The target is a GNAT family N-acetyltransferase, or possibly one domain of it.

Target sequence: MQTLEIRPAAAADLPAITEIYEHAVRYGTATFELIPPDLDEMTRRFNVLMEGGFPYFVAALEGRVVGYAYAGAYRPRPAYRFTVENSVYLQPAIHRRGVGLKLLQRLIAECEARGYRQMIAVIGDSANAGSIGVHTKCGFQMIGTHPDVGFKFGRWLDTVMMQRALGAGGTTLPAG

Starting design, a minibinder of 63 residues: MEEMKLRREQHGDIRYIVVSITYENEEGKEEEIIFHYPEEEFKGKSDEEILEVVREIFEEINR

This is the structural model for those sequences.
Amino acid sequence: MQTLEIRPAAAADLPAITEIYEHAVRYGTATFELIPPDLDEMTRRFNVLMEGGFPYFVAALEGRVVGYAYAGAYRPRPAYRFTVENSVYLQPAIHRRGVGLKLLQRLIAECEARGYRQMIAVIGDSANAGSIGVHTKCGFQMIGTHPDVGFKFGRWLDTVMMQRALGAGGTTLPAG
Amino acid sequence: MEEMKLRREQHGDIRYIVVSITYENEEGKEEEIIFHYPEEEFKGKSDEEILEVVREIFEEINR
């Protein structure tokens, strides 16, 4: 029996998270970052998110971290404070048990519990049918595409914008 | 056929509700998934209510 655990990330997970992100930076279009950050920089980014009170999860398959997901501020201006942006990254070889879907759904549930009202997905590139499909299955709707806004691997890349409501969304006013 | 169990664990200052789900995959083999939730997220809910919320999430994922 294989066991998949989805749990809050801890500092001990950061080496594995760094390796997963490095592969995404070097070989994928899901991030437009060009130079992989090292462990010290990834730790700094993690600590900033924790200080901001944002959720950060890992998926561990048989005790080995195979993916991670977190939320952060969509934009820094205070009027955006109820809107988050998600990030999900998986080991390149992971293809069973819907790990990305499970991470994203857990992240959605947590952001709802914390009182956020909207979640944004910014997906690189428009050819990323896997990520678009996972977000659609999680209740995100297509908002639009920003064509040719990224440049990586010698070619222009799009960003796809998707969005879903969290909790009551815009149907009620928040308490703050 | 899925089987769900709920327990509580303390990790640092946060108490978690830990839900394990054992189910058959598409190949007929048993698999387990474990979720961790801060207990405060389910304040005022019974264990049965918590399991129903988590069951709905799990069934959506496995459709």
């Amino acid at each position: 029996m294989q066991t998949l655990e989805i749990r809050p990330a801890a500092a001990a997970d950061l080496p594995a998270i760094t390796e997963i992100y490095e592969h995404a930076v070097r070989y994928g279009t899901a991030t437009f970052e060009l130079i992989p950050p090292d462990l010290d920089e990834m730790t700094r980014r993690f600590n900033v998110l924790m200080e901001g009170g944002f959720p950060y999860f890992v998926a561990a398959l048989e005790g080995r971290v195979v993916g991670y997901a977190y939320a952060g501020a969509y934009r820094p201006r205070p009027a955006y404070r109820f809107t988050v942006e998600n990030s999900v990254y998986l080991q390149p070889a992971i293809h069973r048990r819907g790990v990305g879907l499970k991470l994203l759904q857990r992240l959605i549930a947590e952001c709802e519990a914390r009182g956020y009202r909207q979640m944004i997905a910014v997906i690189g590139d428009s050819a990323n049918a896997g990520s678009i499909g996972v977000h659609t299955k999680c209740g995100f709707q297509m908002i639009g595409t920003h064509p040719d806004v990224g440049f990586k691997f010698g070619r222009w890349l799009d960003t796809v914008m998707m969005q879903r409501a969290l909790g009551a969304g815009g149907t009620t006013l928040p308490a703050g | 056929m899925e089987e769900m169990k709920l327990r509580r664990e303390q990790h640092g200052d946060i108490r978690y509700i830990v839900v394990s789900i054992t189910y058959e995959n598409e190949e007929g083999k048993e698999e387990e998934i474990i979720f961790h939730y801060p207990e405060e997220e389910f304040k005022g809910k019974s264990d049965e209510e918590i399991l129903e919320v988590v069951r709905e999430i799990f069934e959506e994922i496995n459709r």

The site combines the target's N-terminal stretch, Met1 to Pro8, most of it a β-strand, with a neighbouring helix that presents Leu101, Lys102, Gln105, Arg106, Ala109 and Glu110. The binder's third strand pairs with the target strand through backbone hydrogen bonds from Glu32, Ile34 and His36. Binder residues Ile33, Tyr37 and Ile61 lean against the target helix.

All structures and outcomes here are computed, not measured, and real binding may differ. Each mutant is built on the best design so far, called the template, and compared with it.

Phe35Asp in the binder: predicted to be on par with the template. Aspartate at this third-strand position still touches target Ile6, as phenylalanine does. Elsewhere, binder His11 reaches target Pro8, and binder Tyr16 and His36 gain hydrogen bonds to target Glu110 and Ile6, respectively. These adjustments may offset the loss of the ring. The mutation is not kept.

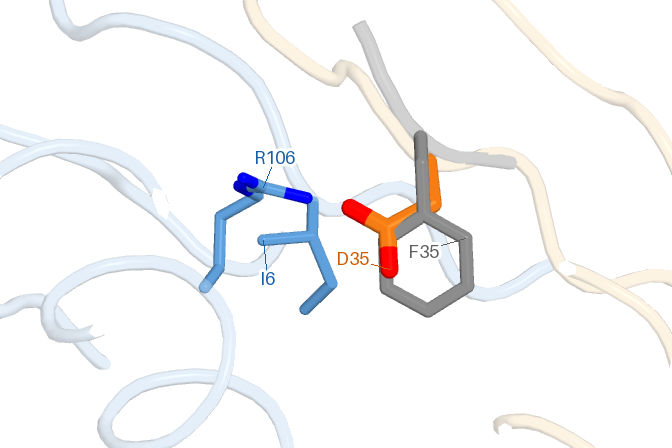
Phe35Asp beside target Ile6 and Arg106, with the old side chain in gray, the new one in orange and target residues in blue. Dashes in these pictures mark polar contacts in a single prediction; a bond that most other predictions lack is treated as absent in the text.

Binder with His36Trp — a far stronger predicted hit than the template. Histidine lies across target Glu5, Arg7 and Pro8. Tryptophan preserves the backbone pairing with Ile6, stays against Arg7 and forms a hydrogen bond to Glu5. The indole plausibly suits this spot by offering both an NH for a carboxylate and a broad face for arginine. In the binder's helix, Ile57 gains target Ala109 while Ile61 leaves target Leu101. This mutant becomes the template.

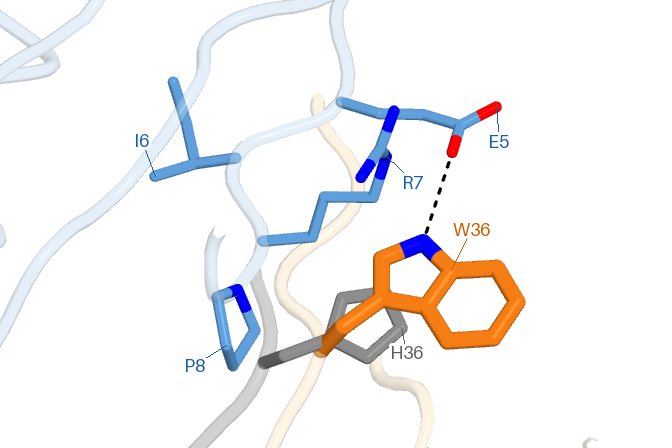
His36Trp with target Glu5, Ile6, Arg7 and Pro8.

Summary for Val53Ala: a predicted setback. Neither residue at this position in the binder's helix makes a lasting contact with the target, so the interface does not explain the result. The smaller side chain may loosen the binder's own packing.

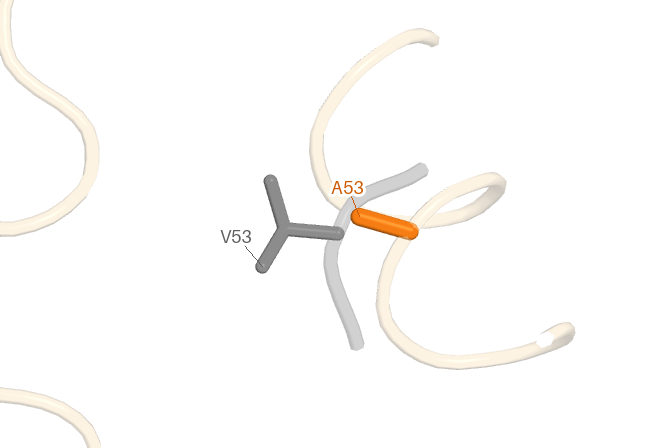
Val53Ala, with no target residue near enough to be drawn.

Glu31Val in the binder: expected to bind far more poorly than the template. Glu31, on the third strand, only grazes target Met1 and Gln2, yet the valine mutant cannot be placed reliably on the target. Valine generally favors strands, so the loss of charge or polarity is a likelier cause than backbone preference.

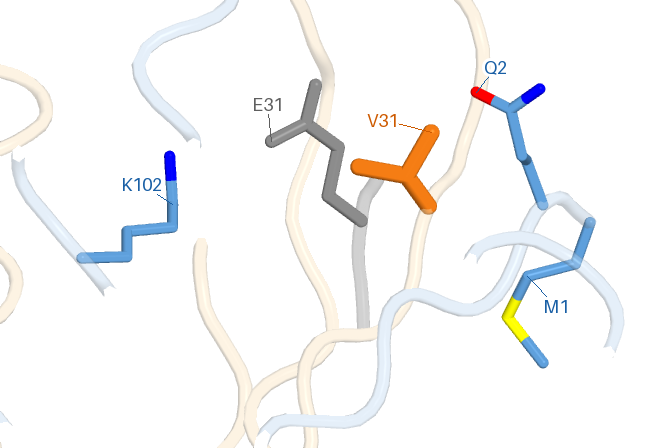
Glu31Val near target Met1, Gln2 and Lys102.

Binder with Glu32Leu — a much weaker predicted hit than the template. Glu32 rests on target Met1 and Thr3, hydrogen-bonds to Thr3, and pairs its backbone with Gln2 and Leu4. With leucine, no dependable complex emerges. Its side chain cannot make the Thr3 bond, which may help fasten this end of the paired strands.

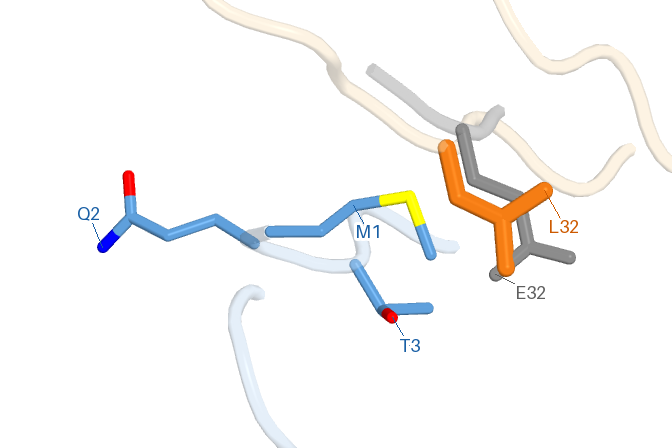
Glu32Leu with target Met1, Gln2 and Thr3.

Summary for Glu31Tyr: a large predicted setback. Glutamate's glancing contact with target Met1 and Gln2 gives way to an uncertain binding mode. A large aromatic with a polar tip fares much like valine here, which suggests that the negative charge matters, although no salt bridge in the template accounts for it.

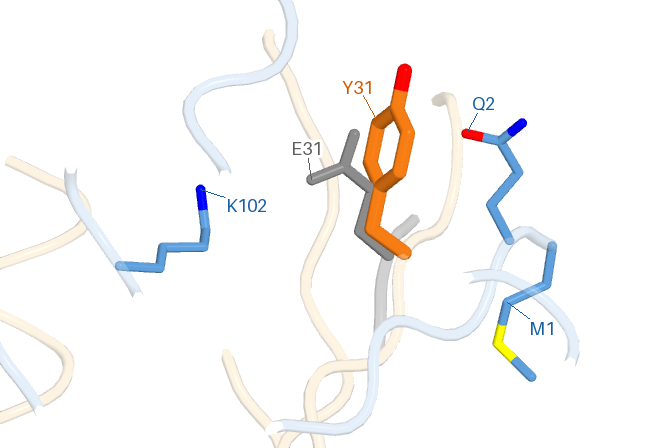
Glu31Tyr near target Met1, Gln2 and Lys102.

Tyr23Lys in the binder: modelled as a far poorer binder than the template. Tyr23 sits on the second strand and just brushes target Lys102, and the mutant has no well-defined position on the target. Lysine may be repelled by Lys102, or the ring may be needed to support the binder's fold.

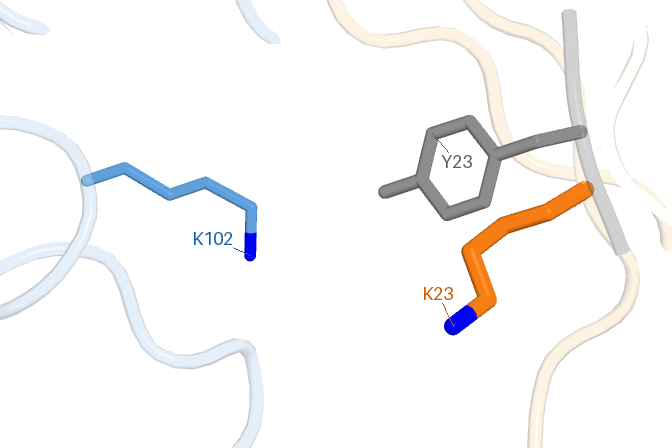
Tyr23Lys next to target Lys102.

Binder with Glu41Tyr — computed to be a far weaker hit than the template. This loop glutamate lies near target Glu110, so removing its charge might seem helpful, but the mutant finds no convincing fit. Target Arg106 is also nearby, and attraction to it may outweigh the repulsion from Glu110.

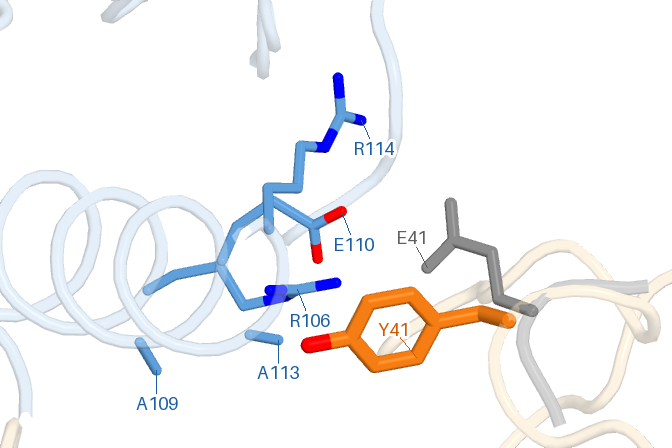
Glu41Tyr laid onto the template's pose, with target Arg106, Ala109, Glu110, Ala113 and Arg114.

Summary for Ile61Asp: a major setback in the prediction. Near the end of the binder's helix, isoleucine presses against target Lys102 and Gln105. Aspartate touches Leu101 and Lys102 and forms a salt bridge with the lysine, while binder Phe35 loses target Arg106. The new ion pair apparently cannot replace nonpolar packing against the stems of these long side chains.

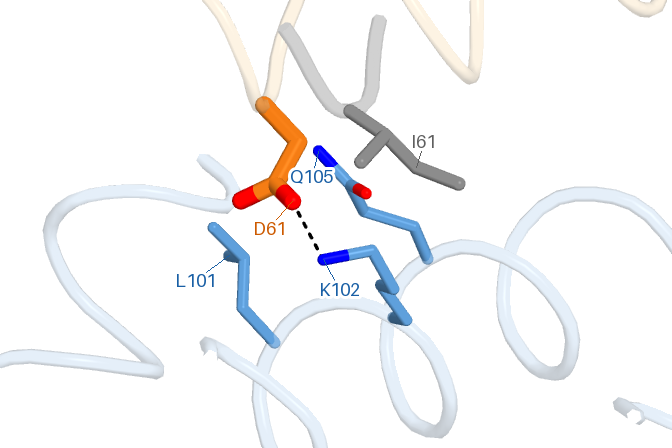
Ile61Asp with target Leu101, Lys102 and Gln105.

Glu60Asp in the binder: predicted to be a poorer binder than the template. From the binder's helix, glutamate lies against target Gln105, which aspartate hardly reaches. The charge is unchanged, so the loss probably comes from shortening the side chain by a methylene.

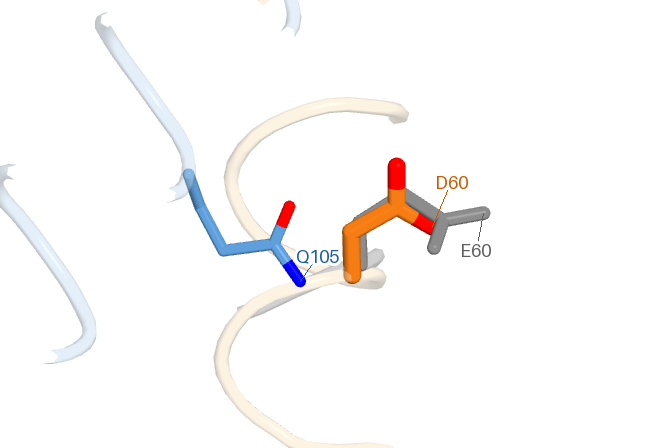
Glu60Asp beside target Gln105.

Binder with Glu32Lys — a far weaker hit than the template, as modelled. Lysine retains the backbone pairing and the contacts with target Met1 and Thr3, but not the hydrogen bond to Thr3. Farther along, binder Ile33, Phe35 and Ile57 lose target Ile6, Arg106 and Ala109, respectively. Losing the carboxylate, or reversing its charge, seems to loosen the wider interface.

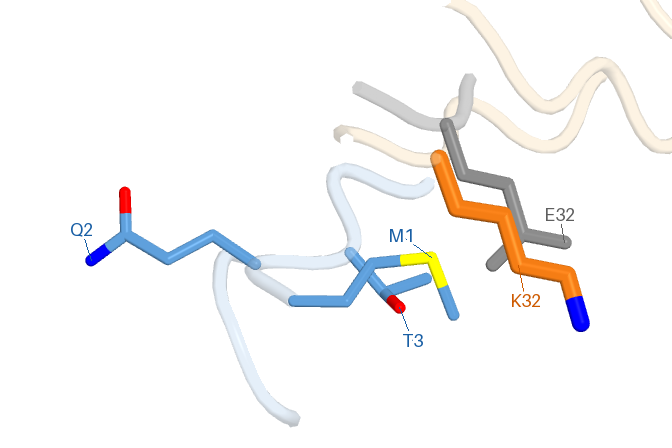
Glu32Lys with target Met1, Gln2 and Thr3.

Summary for Tyr37Lys: a large computed setback. Tyr37, late in the third strand, rests against target Arg106, and with lysine the complex is no longer predicted with confidence. An aromatic ring is a good partner for arginine, whereas another positive charge would likely repel it.

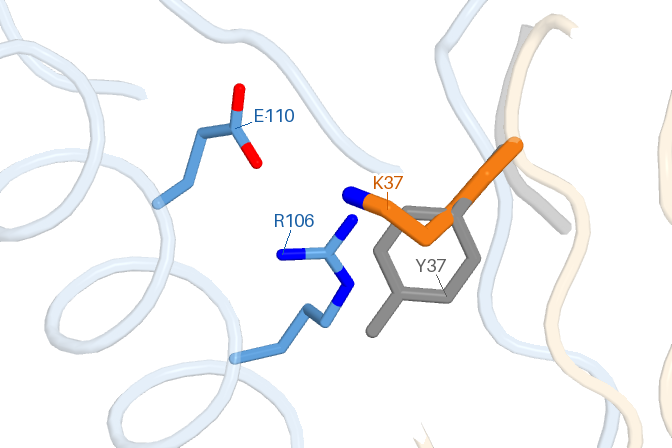
Tyr37Lys near target Arg106 and Glu110.

Trp36Glu in the binder: expected to be a much poorer binder than the template. The mutation removes the indole that meets target Glu5 and Arg7, and no reliable arrangement of the two chains remains. Glutamate could in principle pair with Arg7, but it offers little packing surface and would bring a like charge close to Glu5.

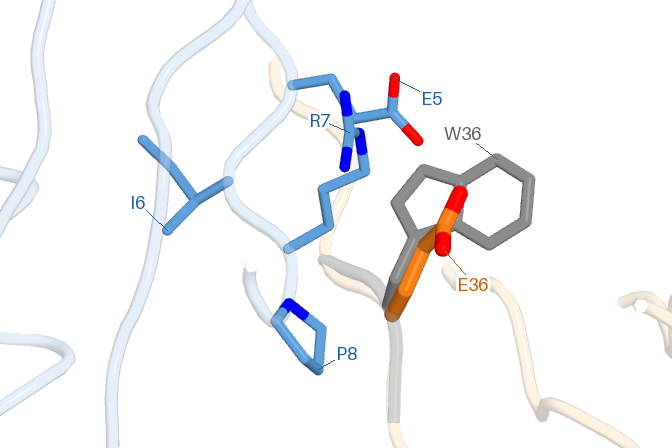
Trp36Glu with target Glu5, Ile6, Arg7 and Pro8.

Binder with Phe35Leu — a weaker predicted hit than the template. Here phenylalanine spans target Ile6 and Arg106, while leucine holds only Ile6. Binder Ile33 shifts from target Ile6 to Leu4, and binder Trp36 adds contacts with Pro8 and Arg106. Aspartate is tolerated in the starting design, where Phe35 lacks the Arg106 contact, so the ring may matter mainly once it bridges strand and helix.

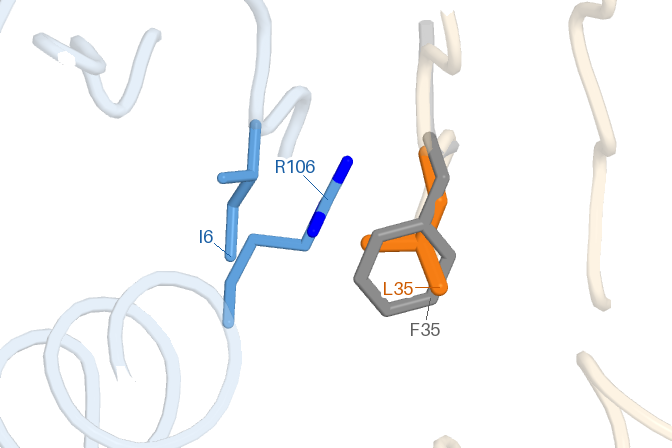
Phe35Leu beside target Ile6 and Arg106.

Summary for Glu32Pro: a severe predicted setback. Glutamate's backbone pairs with target Gln2 and Leu4, whereas the mutant has no trustworthy placement. Proline lacks a backbone NH and fits strands poorly, so it probably disrupts that pairing as well as removing the bond to target Thr3.

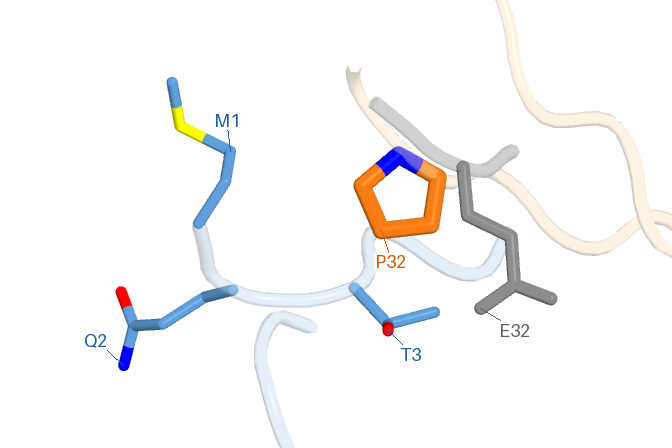
Glu32Pro with target Met1, Gln2 and Thr3.

Ile33Leu in the binder: predicted to be a far better binder than the template. Isoleucine on the third strand contacts target Ile6 and Lys102, while leucine keeps Lys102 and trades Ile6 for Leu4. Branching one carbon farther out may fit the space between the target's strand and helix more snugly. The same trade accompanies Phe35Leu, so the change of partner alone does not explain the gain. This mutant, which retains Trp36, becomes the template.

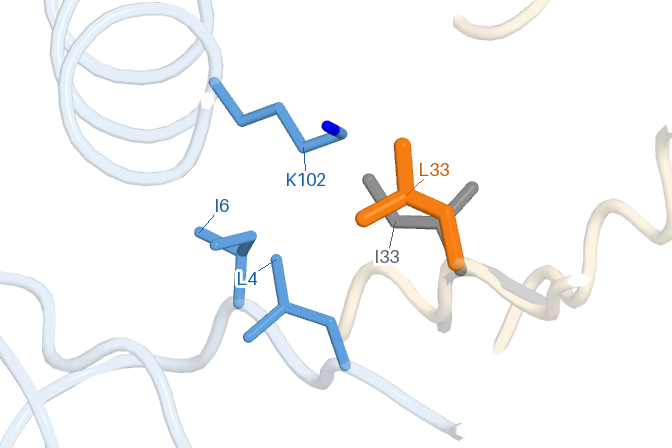
Ile33Leu among target Leu4, Ile6 and Lys102.

Binder with Glu32His — computed to be a much weaker hit than the template. Histidine still lies on target Met1 and Thr3 and pairs with Leu4, but loses the hydrogen bond to Thr3 and the backbone bond to Gln2. Binder Trp36 gains packing against target Glu5, apparently too little to compensate. As with the other replacements here, the glutamate's hold on the target's N-terminus seems to be what is missing.

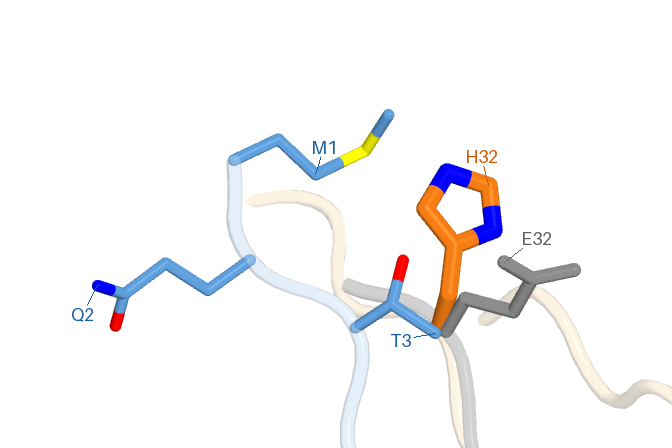
Glu32His with target Met1, Gln2 and Thr3.

Summary for Ile57Phe: a modelled setback. Isoleucine in the binder's helix meets target Ala109, and phenylalanine extends to Gln105 and Arg106 as well. The binder's strands also gain contacts with target Pro8 and Arg97. However, binder Glu41 loses the salt bridge it makes to target Arg106 in this template, and binder Pro38 and Ile61 come away from target Pro8 and Lys102. The bulky ring may displace more useful contacts than it adds.

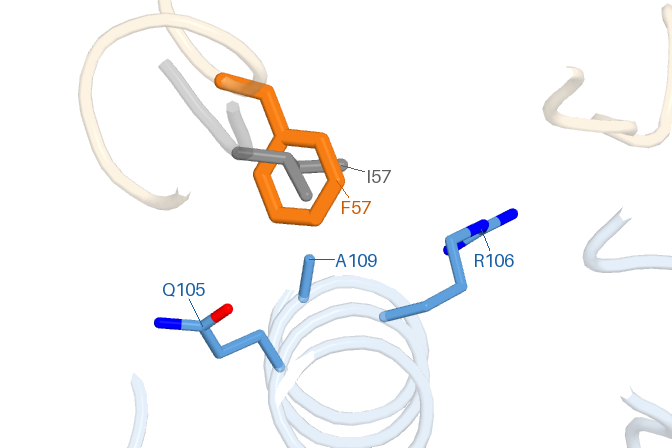
Ile57Phe with target Gln105, Arg106 and Ala109.

The best design overall carries His36Trp and Ile33Leu. It is predicted to bind far better than the starting design, and its interface is modelled with confidence.

Final sequence: MEEMKLRREQHGDIRYIVVSITYENEEGKEEELIFWYPEEEFKGKSDEEILEVVREIFEEINR

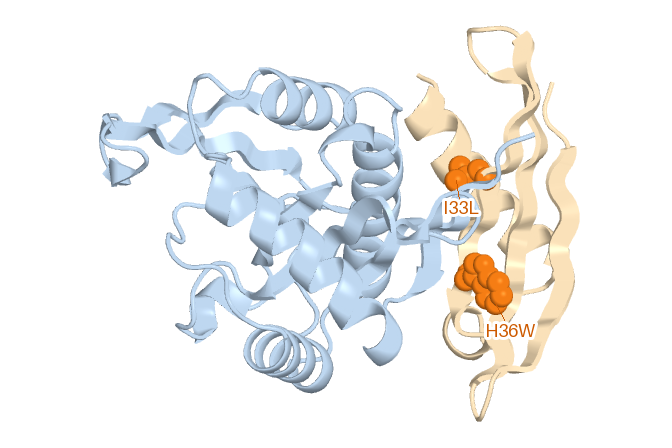
The final complex, with the target in pale blue, the binder in pale orange and the side chains from Ile33Leu and His36Trp as orange spheres.

The predictions favor a binder that pairs a strand with the target's N-terminal strand, using the backbone at binder positions 32, 34 and 36. Position 32 prefers glutamate, which hydrogen-bonds to target Thr3, over leucine, lysine, proline or histidine. Position 36 does best with tryptophan against target Glu5 and Arg7. On the strand's other face, the preferred residues are leucine at 33, between target Leu4 and Lys102, and aromatic rings at 35 and 37 against target Arg106.

Along the target helix, the predictions favor medium-sized nonpolar side chains at binder positions 57 and 61, and a glutamate at 60 long enough to reach target Gln105. They also favor keeping binder Tyr23, Glu31 and Val53, despite little direct contact, and Glu41 near target Arg106. The changes to avoid in the binder are proline in the paired strand, lysine next to the target's basic residues, aspartate at 61 and extra bulk at 57, even where a salt bridge or more contacts come with them.